The target is a transcriptional regulator.

Target sequence: MSENRVTAAFEAAREKFDSFATVCGILDISNAYAYHVMKEGEMSLPCALKMEIILEGDITWRELCPRQAAKIDVVKERMTIAL

Starting minibinder: VKELLRQLRKAIRATRDGKGVTRKQRIFLEGALELLEIFLEDQGGEDATDPLVVRYLVETLDDLFSFAVKRNPKNAKRYAKIFSLIDEIRAAVN

The predicted pose of the binder on its target:
């Protein structure tokens, strides 16, 4: 079964920090929120940036909030074309 | 930081609405306002602004506005207040 990049990030973080509870503490999120974002494949931008930092860039914030990243990139492209 | 972000939004709007602004400049400035909305909306508004997100926002805007100056050096004066506010916000979150 394929997993999304959020789930992969939590797996990597759990391996690095020894428990799921420790990872949630570092990210300052509830267990319920963590399960929610793993199901959805999208976490908040602050959480995605924090996760990228603790994983040392192995999984990027763009991978962790792809819908938000797409919104941002559409606007940036439109601005660049207008230059 | 909250007040500076409000000032930045105001400065971008004022610049967009200024005399002699071309259609392309208007599109660019409206995009900058949209970026502000996307970043701030996701965090529940200006009151709940995460320093990491603000850092990313201002670096993104700095890159885009710097590109605009590269393409048209007259934009340096046009966007001077915007650059000043970007610098102030960067200092406030570092």
């Amino acid at each position: 079964m394929s997993e999304n990049r959020v789930t992969a990030a939590f797996e990597a973080a759990r391996e690095k920090f020894d428990s799921f509870a420790t990872v949630c503490g570092i990210l300052d999120i509830s267990n319920a929120y963590a399960y929610h974002v793993m199901k959805e494949g999208e976490m908040s931008l602050p959480c995605a940036l924090k996760m990228e930092i603790i994983l040392e860039g192995d999984i990027t914030w763009r991978e962790l909030c792809p819908r938000q990243a797409a919104k941002i990139d559409v606007v940036k492209e439109r601005m660049t074309i207008a230059l | 930081v909250k007040e500076l972000l409000r000032q930045l939004r105001k400065a971008i709007r004022a610049t967009r609405d200024g005399k002699g602004v071309t259609r392309k400049q208007r599109i660019f400035l409206e995009g900058a306002l949209e970026l502000l909305e996307i970043f701030l909306e996701d965090q529940g508004g200006e009151d709940a602004t995460d320093p990491l997100v603000v850092r990313y926002l201002v670096e993104t805007l700095d890159d885009l506005f710097s590109f605009a100056v590269k393409r048209n050096p007259k934009n340096a004066k046009r966007y001077a207040k915007i650059f000043s506010l970007i610098d102030e916000i960067r200092a406030a979150v570092n």

Every structure and binding outcome here is computed, not measured.

## Mutant 1

We begin with G18S+I27V+G31L. The binder's Gly18 sits in a loop, off the interface. On its second helix, Ile27 touches target Ala82, and Gly31 grazes target Val75 and Met79.

Relative to the starting design, our template, this mutant probably binds about the same, so we leave it. Val27 keeps its partner and Leu31 reaches target Val75, Arg78 and Met79, but binder Leu35 loses Met79, perhaps cancelling the gain.

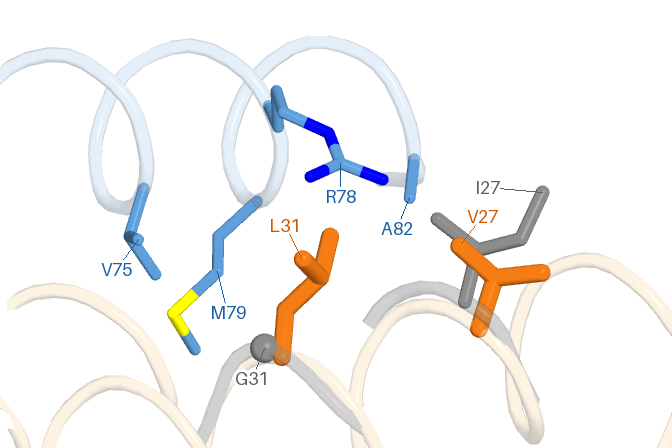
G31L and I27V, with old side chains gray, new ones orange, and target Val75, Arg78, Met79 and Ala82 blue. The close-ups each come from a single predicted structure, whose polar contacts are dashed; the description keeps to bonds found in a majority of the models.

## Mutant 2

In L36M+A48S+F67E, only Phe67, on helix 3, starts with a steady partner, target Leu83.

This combination improves predicted binding and becomes the template. Glu67 still touches Leu83, and Met36 and Ser48 make no lasting contact. Elsewhere, binder Leu52 gains target Lys50, and binder Tyr56 gains target Leu49. Helix 3 may sit better, but we cannot credit any single edit.

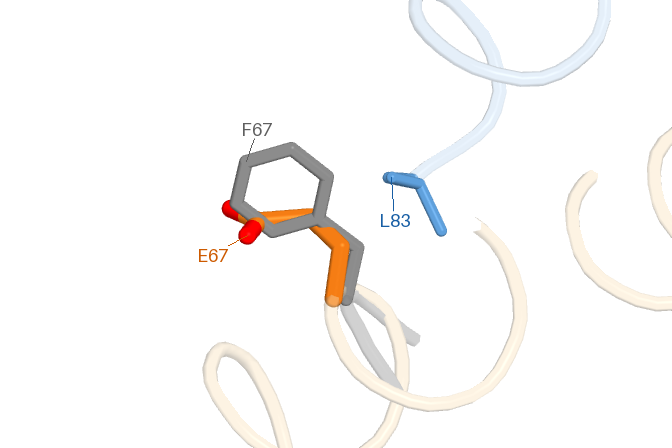
F67E beside target Leu83.

## Mutant 3

V53I+T60Y+R71M runs along helix 3, where Val53 touches target Leu45 and Pro46, Thr60 meets target Lys76, and Arg71 meets target Leu83.

With these edits, the binder is expected to bind less avidly, and the template stays. Ile53 adds target Leu49 and Tyr60 adds target Ile72, but Met71 only brushes Leu83, and binder Leu35 loses Lys76. The added bulk may disturb the existing fit.

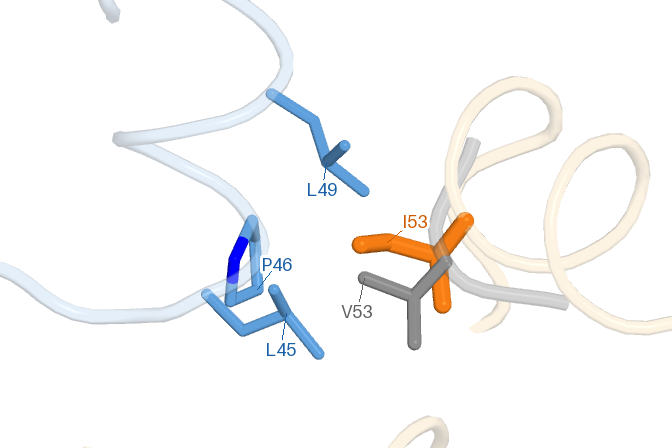
V53I with target Leu45, Pro46 and Leu49.

## Mutant 4

I27M replaces an isoleucine that now rests against target Arg78 and Ala82.

Following this edit, predicted binding is about as strong as before, and we keep isoleucine. Met27 scarcely reaches Ala82, which suggests this contact contributes little.

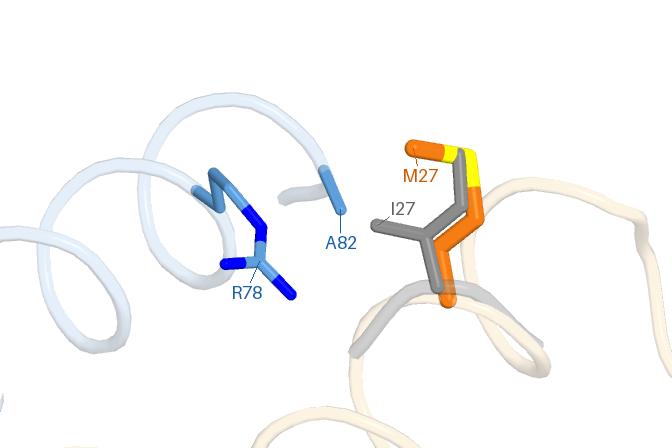
I27M near target Arg78 and Ala82.

## Mutant 5

Now take L35Y+Q43Y+R71F. Leu35, on helix 2, lies among target Ile72, Val75, Lys76 and Met79. The loop residue Gln43 skims target Ser44, Leu45, Pro46 and Gln68, while Arg71 touches target Leu83.

Compared with the template, this mutant's computed binding is far worse, so we drop it. Tyr43 meets Ser44 and Phe71 keeps Leu83, but Tyr35 loses Lys76 and Met79. A large, polar-tipped ring may fit poorly in leucine's place, though the other edits could share the blame.

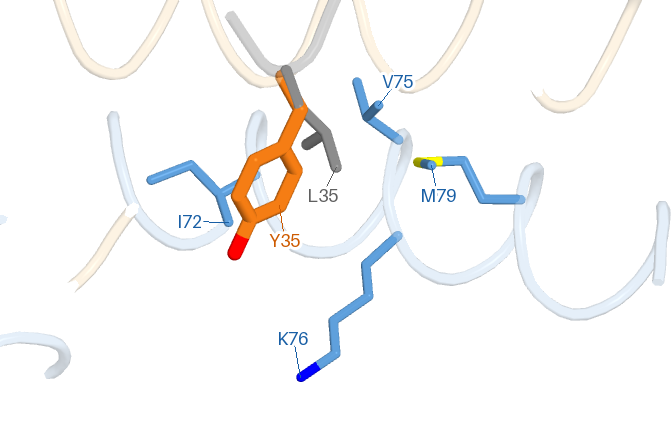
L35Y among target Ile72, Val75, Lys76 and Met79.

## Mutant 6

E67F restores the original phenylalanine where glutamate touches target Leu83.

The prediction: probably a neutral change, so Glu67 stays. Phe67 also touches Leu83, while binder Arg71 lets go of it. The gain in mutant 2 therefore seems not to depend on glutamate.

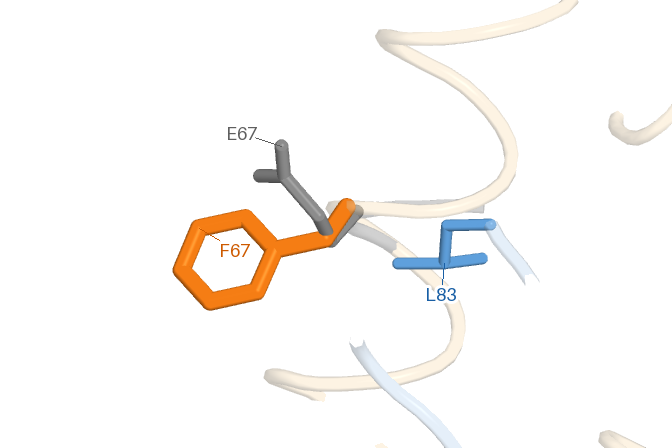
E67F beside target Leu83.

## Mutant 7

In K24R+S66T+N72D, Lys24 on helix 2 touches target Ala82, while Ser66 and Asn72 have no steady partner.

Relative to the template, this is predicted to bind about equally, and we set it aside. Arg24 preserves both the charge and the contact, and Thr66 and Asp72 stay off the target, which likely explains the tie.

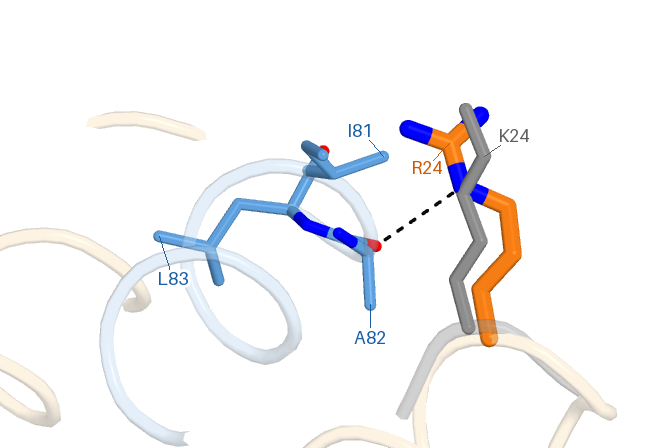
K24R near target Ile81, Ala82 and Leu83.

## Mutant 8

Consider F28H+E46R+R71Q. Phe28, on helix 2, lies against target Met79 and Leu83, the loop's Glu46 hydrogen-bonds to target Ser44, and Arg71 touches Leu83.

Together, the edits worsen modelled binding and are not kept. His28 and Gln71 retain those partners, but Arg46 gives up the hydrogen bond and merely grazes target Asp28. That loss, or a more polar ring against hydrophobic side chains, could be responsible.

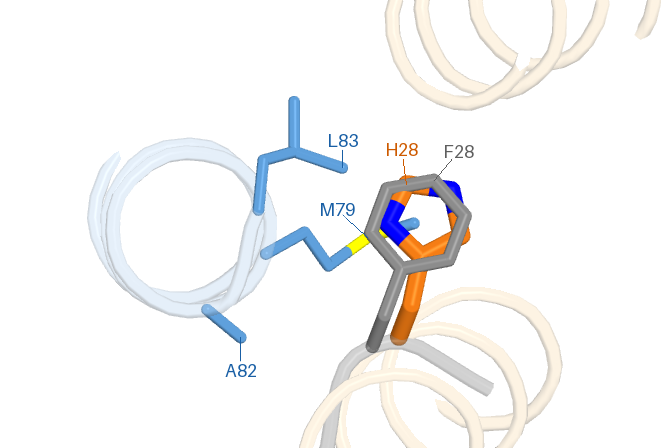
F28H with target Met79, Ala82 and Leu83.

## Mutant 9

F28Q changes only that phenylalanine, next to target Met79 and Leu83.

With glutamine there, the binder is predicted to hold the target less avidly, so Phe28 stays. Gln28 touches Met79 and hydrogen-bonds to its backbone, but loses Leu83. Binder Arg71 also gains a hydrogen bond, to Leu83's backbone. Apparently these bonds cannot replace the hydrophobic ring.

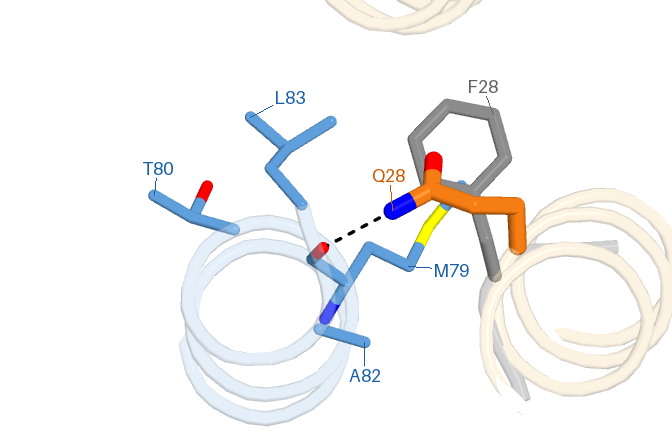
F28Q with target Met79, Thr80, Ala82 and Leu83.

## Mutant 10

L52M alters a helix 3 leucine nestled against target Leu49, Lys50 and Ile53.

Following this edit, computed binding is weaker, and we keep leucine. Met52 holds Lys50 and Ile53 but loses Leu49. Branched leucine probably fills this patch better than slender, flexible methionine.

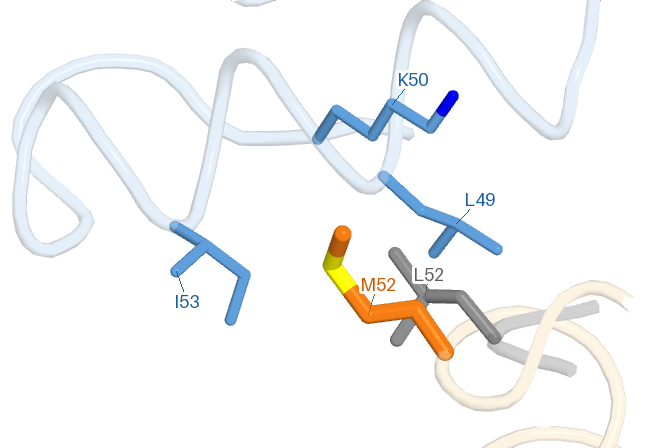
L52M against target Leu49, Lys50 and Ile53.

## Mutant 11

I38N is on helix 2, where isoleucine touches target Gln68, Lys71 and Ile72 and makes a backbone hydrogen bond to Gln68.

Against the template, predicted binding is judged roughly equivalent, and isoleucine stays. Asn38 retains only the hydrogen bond, so the side-chain packing here seems dispensable.

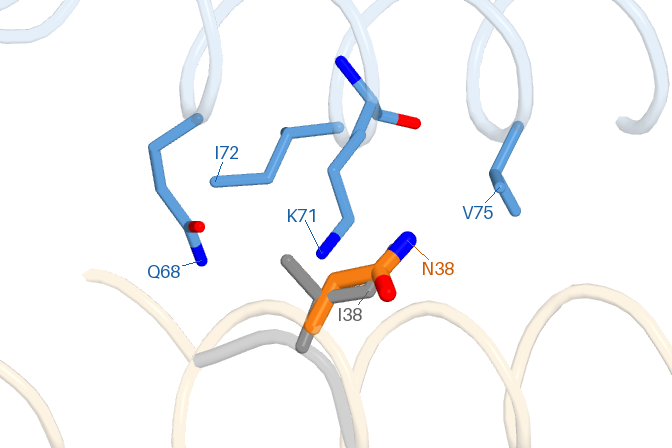
I38N near target Gln68, Lys71, Ile72 and Val75.

## Mutant 12

G31W+L35M+E67M revisits the glycine skimming target Val75 and Met79, the leucine among target Ile72, Val75, Lys76 and Met79, and the glutamate at target Leu83.

The computed verdict: probably neutral, leaving the template unchanged. Trp31 covers target Val75, Arg78 and Met79, and Met67 keeps Leu83. However, Met35 loses Ile72 and Met79, and binder Glu34 loses its salt bridge to Arg78. Gains and losses may balance.

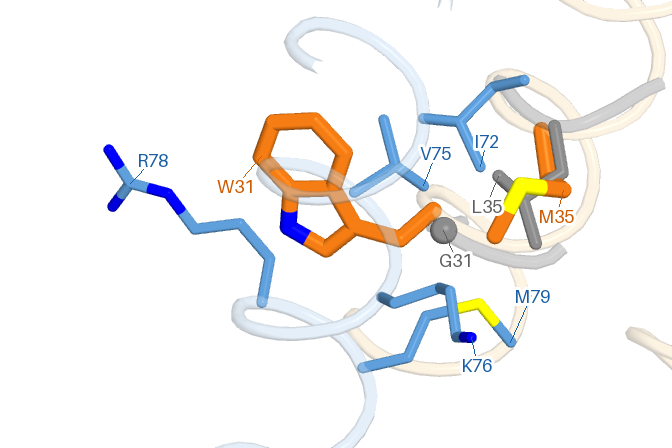
L35M and G31W with target Ile72, Val75, Lys76, Arg78 and Met79.

## Mutant 13

R6K falls on helix 1, at an arginine with no lasting target contact.

Relative to the template, expected binding is about the same, so arginine stays. Lys6 is also positive and off the interface, presumably leaving little to change.

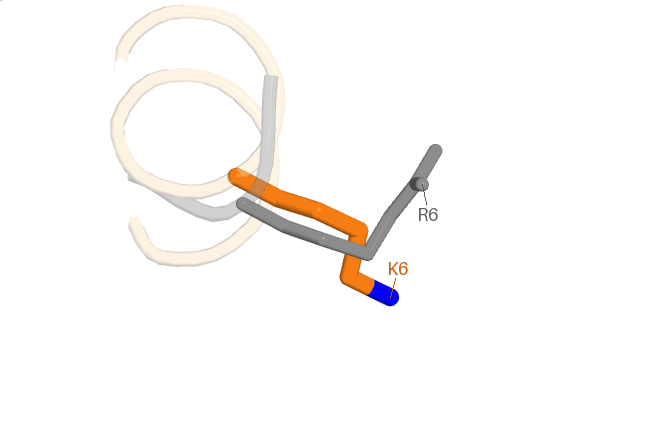
R6K, with no target residue near enough to draw.

## Mutant 14

Consider Y56L, on helix 3, where tyrosine leans on target Leu49.

This edit improves predicted binding and joins the template. Leu56 keeps Leu49 and also reaches target Trp61. A smaller, wholly nonpolar side chain probably settles better against these hydrophobic residues.

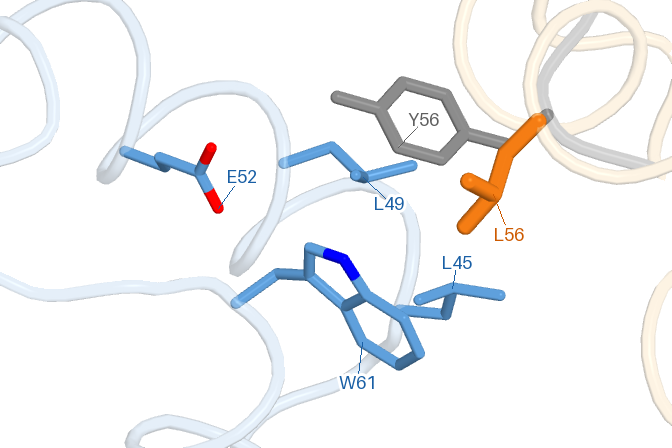
Y56L among target Leu45, Leu49, Glu52 and Trp61.

## Mutant 15

A32L+E34D+L35V clusters on helix 2. Ala32 brushes target Met79, Glu34 touches target Val75 and forms a salt bridge with target Arg78, and Leu35 contacts target Ile72, Val75, Lys76 and Met79.

With these edits, the binder is expected to bind far less avidly, and we discard them. It can no longer be placed reliably on the target, so contacts cannot explain why. Shortening Glu34 and Leu35 to residues less suited to a helix may hurt both reach and shape.

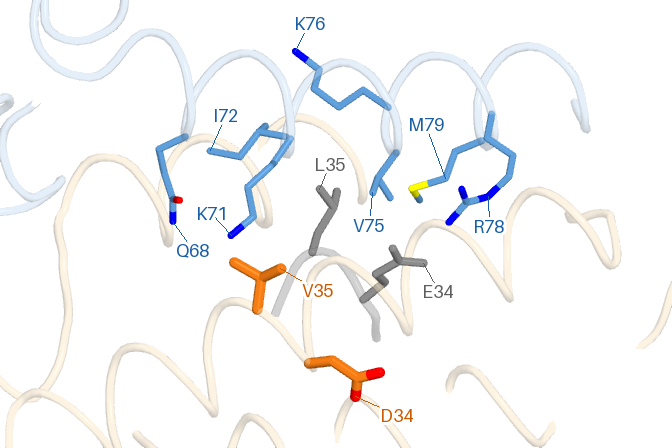
L35V and E34D laid onto the template's pose, near target Ile72, Val75, Arg78 and Met79.

## Mutant 16

In F39Y+L52M+V53L, Phe39 on helix 2 touches target Leu45 and Ile72. Leu52 meets target Leu49, Lys50 and Ile53, and Val53 meets target Leu45 and Pro46.

Following these edits, modelled binding is weaker, and the template stands. Tyr39 and Leu53 keep their partners, but Met52 loses Lys50, and binder Asp50 loses Pro46. Since L52M was unfavorable alone, it is a plausible cause.

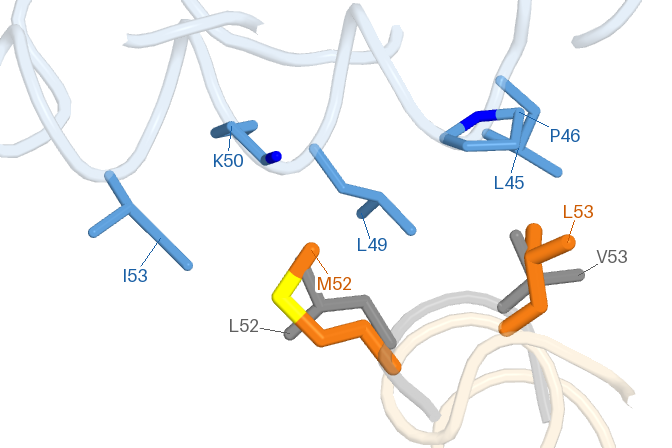
L52M and V53L with target Leu45, Pro46, Leu49, Lys50 and Ile53.

## Mutant 17

L35G+V53S+A68V changes the leucine facing target Ile72, Val75, Lys76 and Met79, the valine on target Leu45 and Pro46, and a helix 3 alanine just within reach of target Leu83.

Against the template, predicted binding is judged far worse, and nothing carries forward. No trustworthy arrangement of the complex emerges, so we can only infer that removing hydrophobic side chains from both helices is costly.

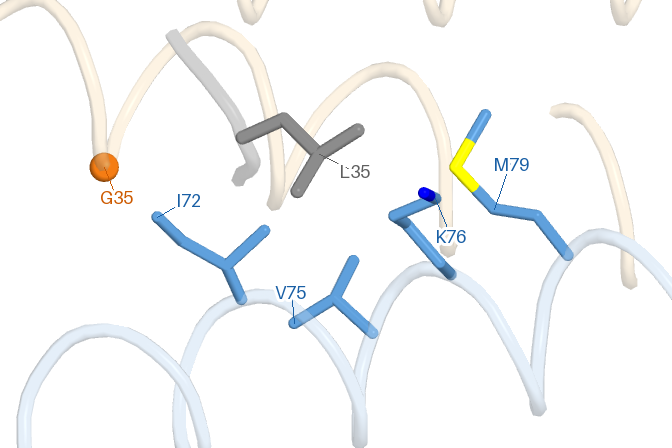
L35G laid onto the template's pose, among target Ile72, Val75, Lys76 and Met79.

## Mutant 18

In K24R+E37R+L56V, Lys24 touches target Ala82, Glu37 on helix 2 has no steady partner, and Leu56 touches target Leu49 and Trp61.

The prediction: probably a worse binder, so we keep the template. Arg24 adds hydrogen bonds to the target backbone at Ile81 and Leu83, and Arg37 stays unengaged. Val56 loses Trp61, and binder Ile38 loses its hydrogen bond to target Gln68. Valine may be too short, though that edit is not isolated here.

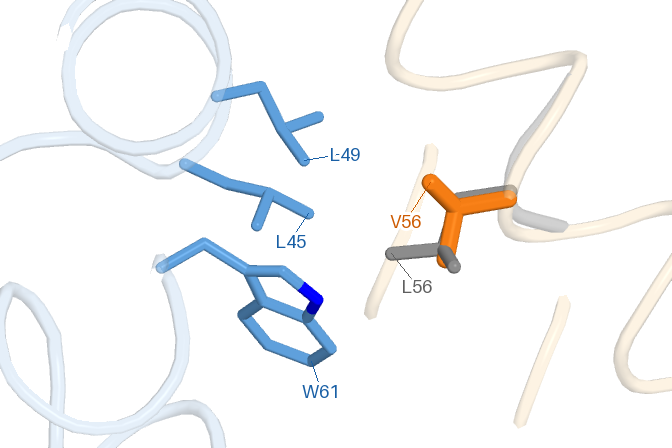
L56V near target Leu45, Leu49 and Trp61.

## What this target wants

The best design carries L36M+A48S+Y56L+F67E. Its modelled interface is confident, and it is predicted to bind far better than the start.

Final sequence: VKELLRQLRKAIRATRDGKGVTRKQRIFLEGALELMEIFLEDQGGEDSTDPLVVRLLVETLDDLFSEAVKRNPKNAKRYAKIFSLIDEIRAAVN

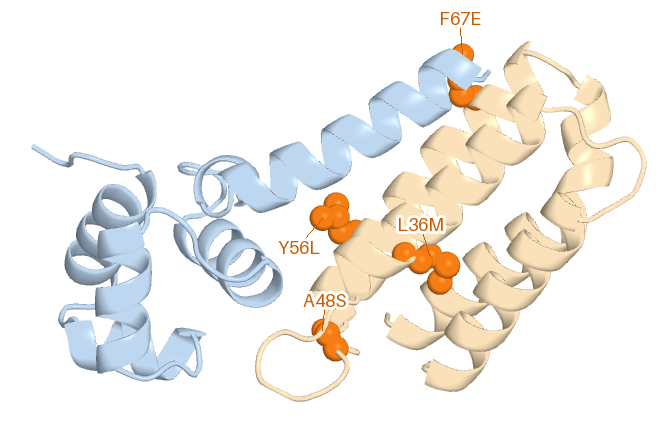
The final complex, with the target pale blue, the binder pale orange, and side chains that differ from the start as orange spheres.

The predictions favor a well-fitted hydrophobic face across two binder helices. On helix 3, they prefer leucine to methionine at 52, against target Leu49, Lys50 and Ile53, and leucine to tyrosine at 56, against target Leu49 and Trp61. On helix 2, they prefer phenylalanine at 28, against target Met79 and Leu83. Single edits support each of these choices.

Combined edits suggest, less firmly, keeping binder Leu35 along the target helix from Ile72 to Met79, Val53 against target Leu45 and Pro46, and Arg71 beside target Leu83. In the final model, binder Phe39 spans target Leu45 and Ile72, while binder Glu34 and Glu41 form salt bridges with target Arg78 and Lys71, respectively. Binder positions 27, 31, 38 and 67 appear tolerant.

The predictions argue against polar replacements at 28, against shrinking Leu35 or making it aromatic, and against trading snug hydrophobic packing for extra hydrogen bonds.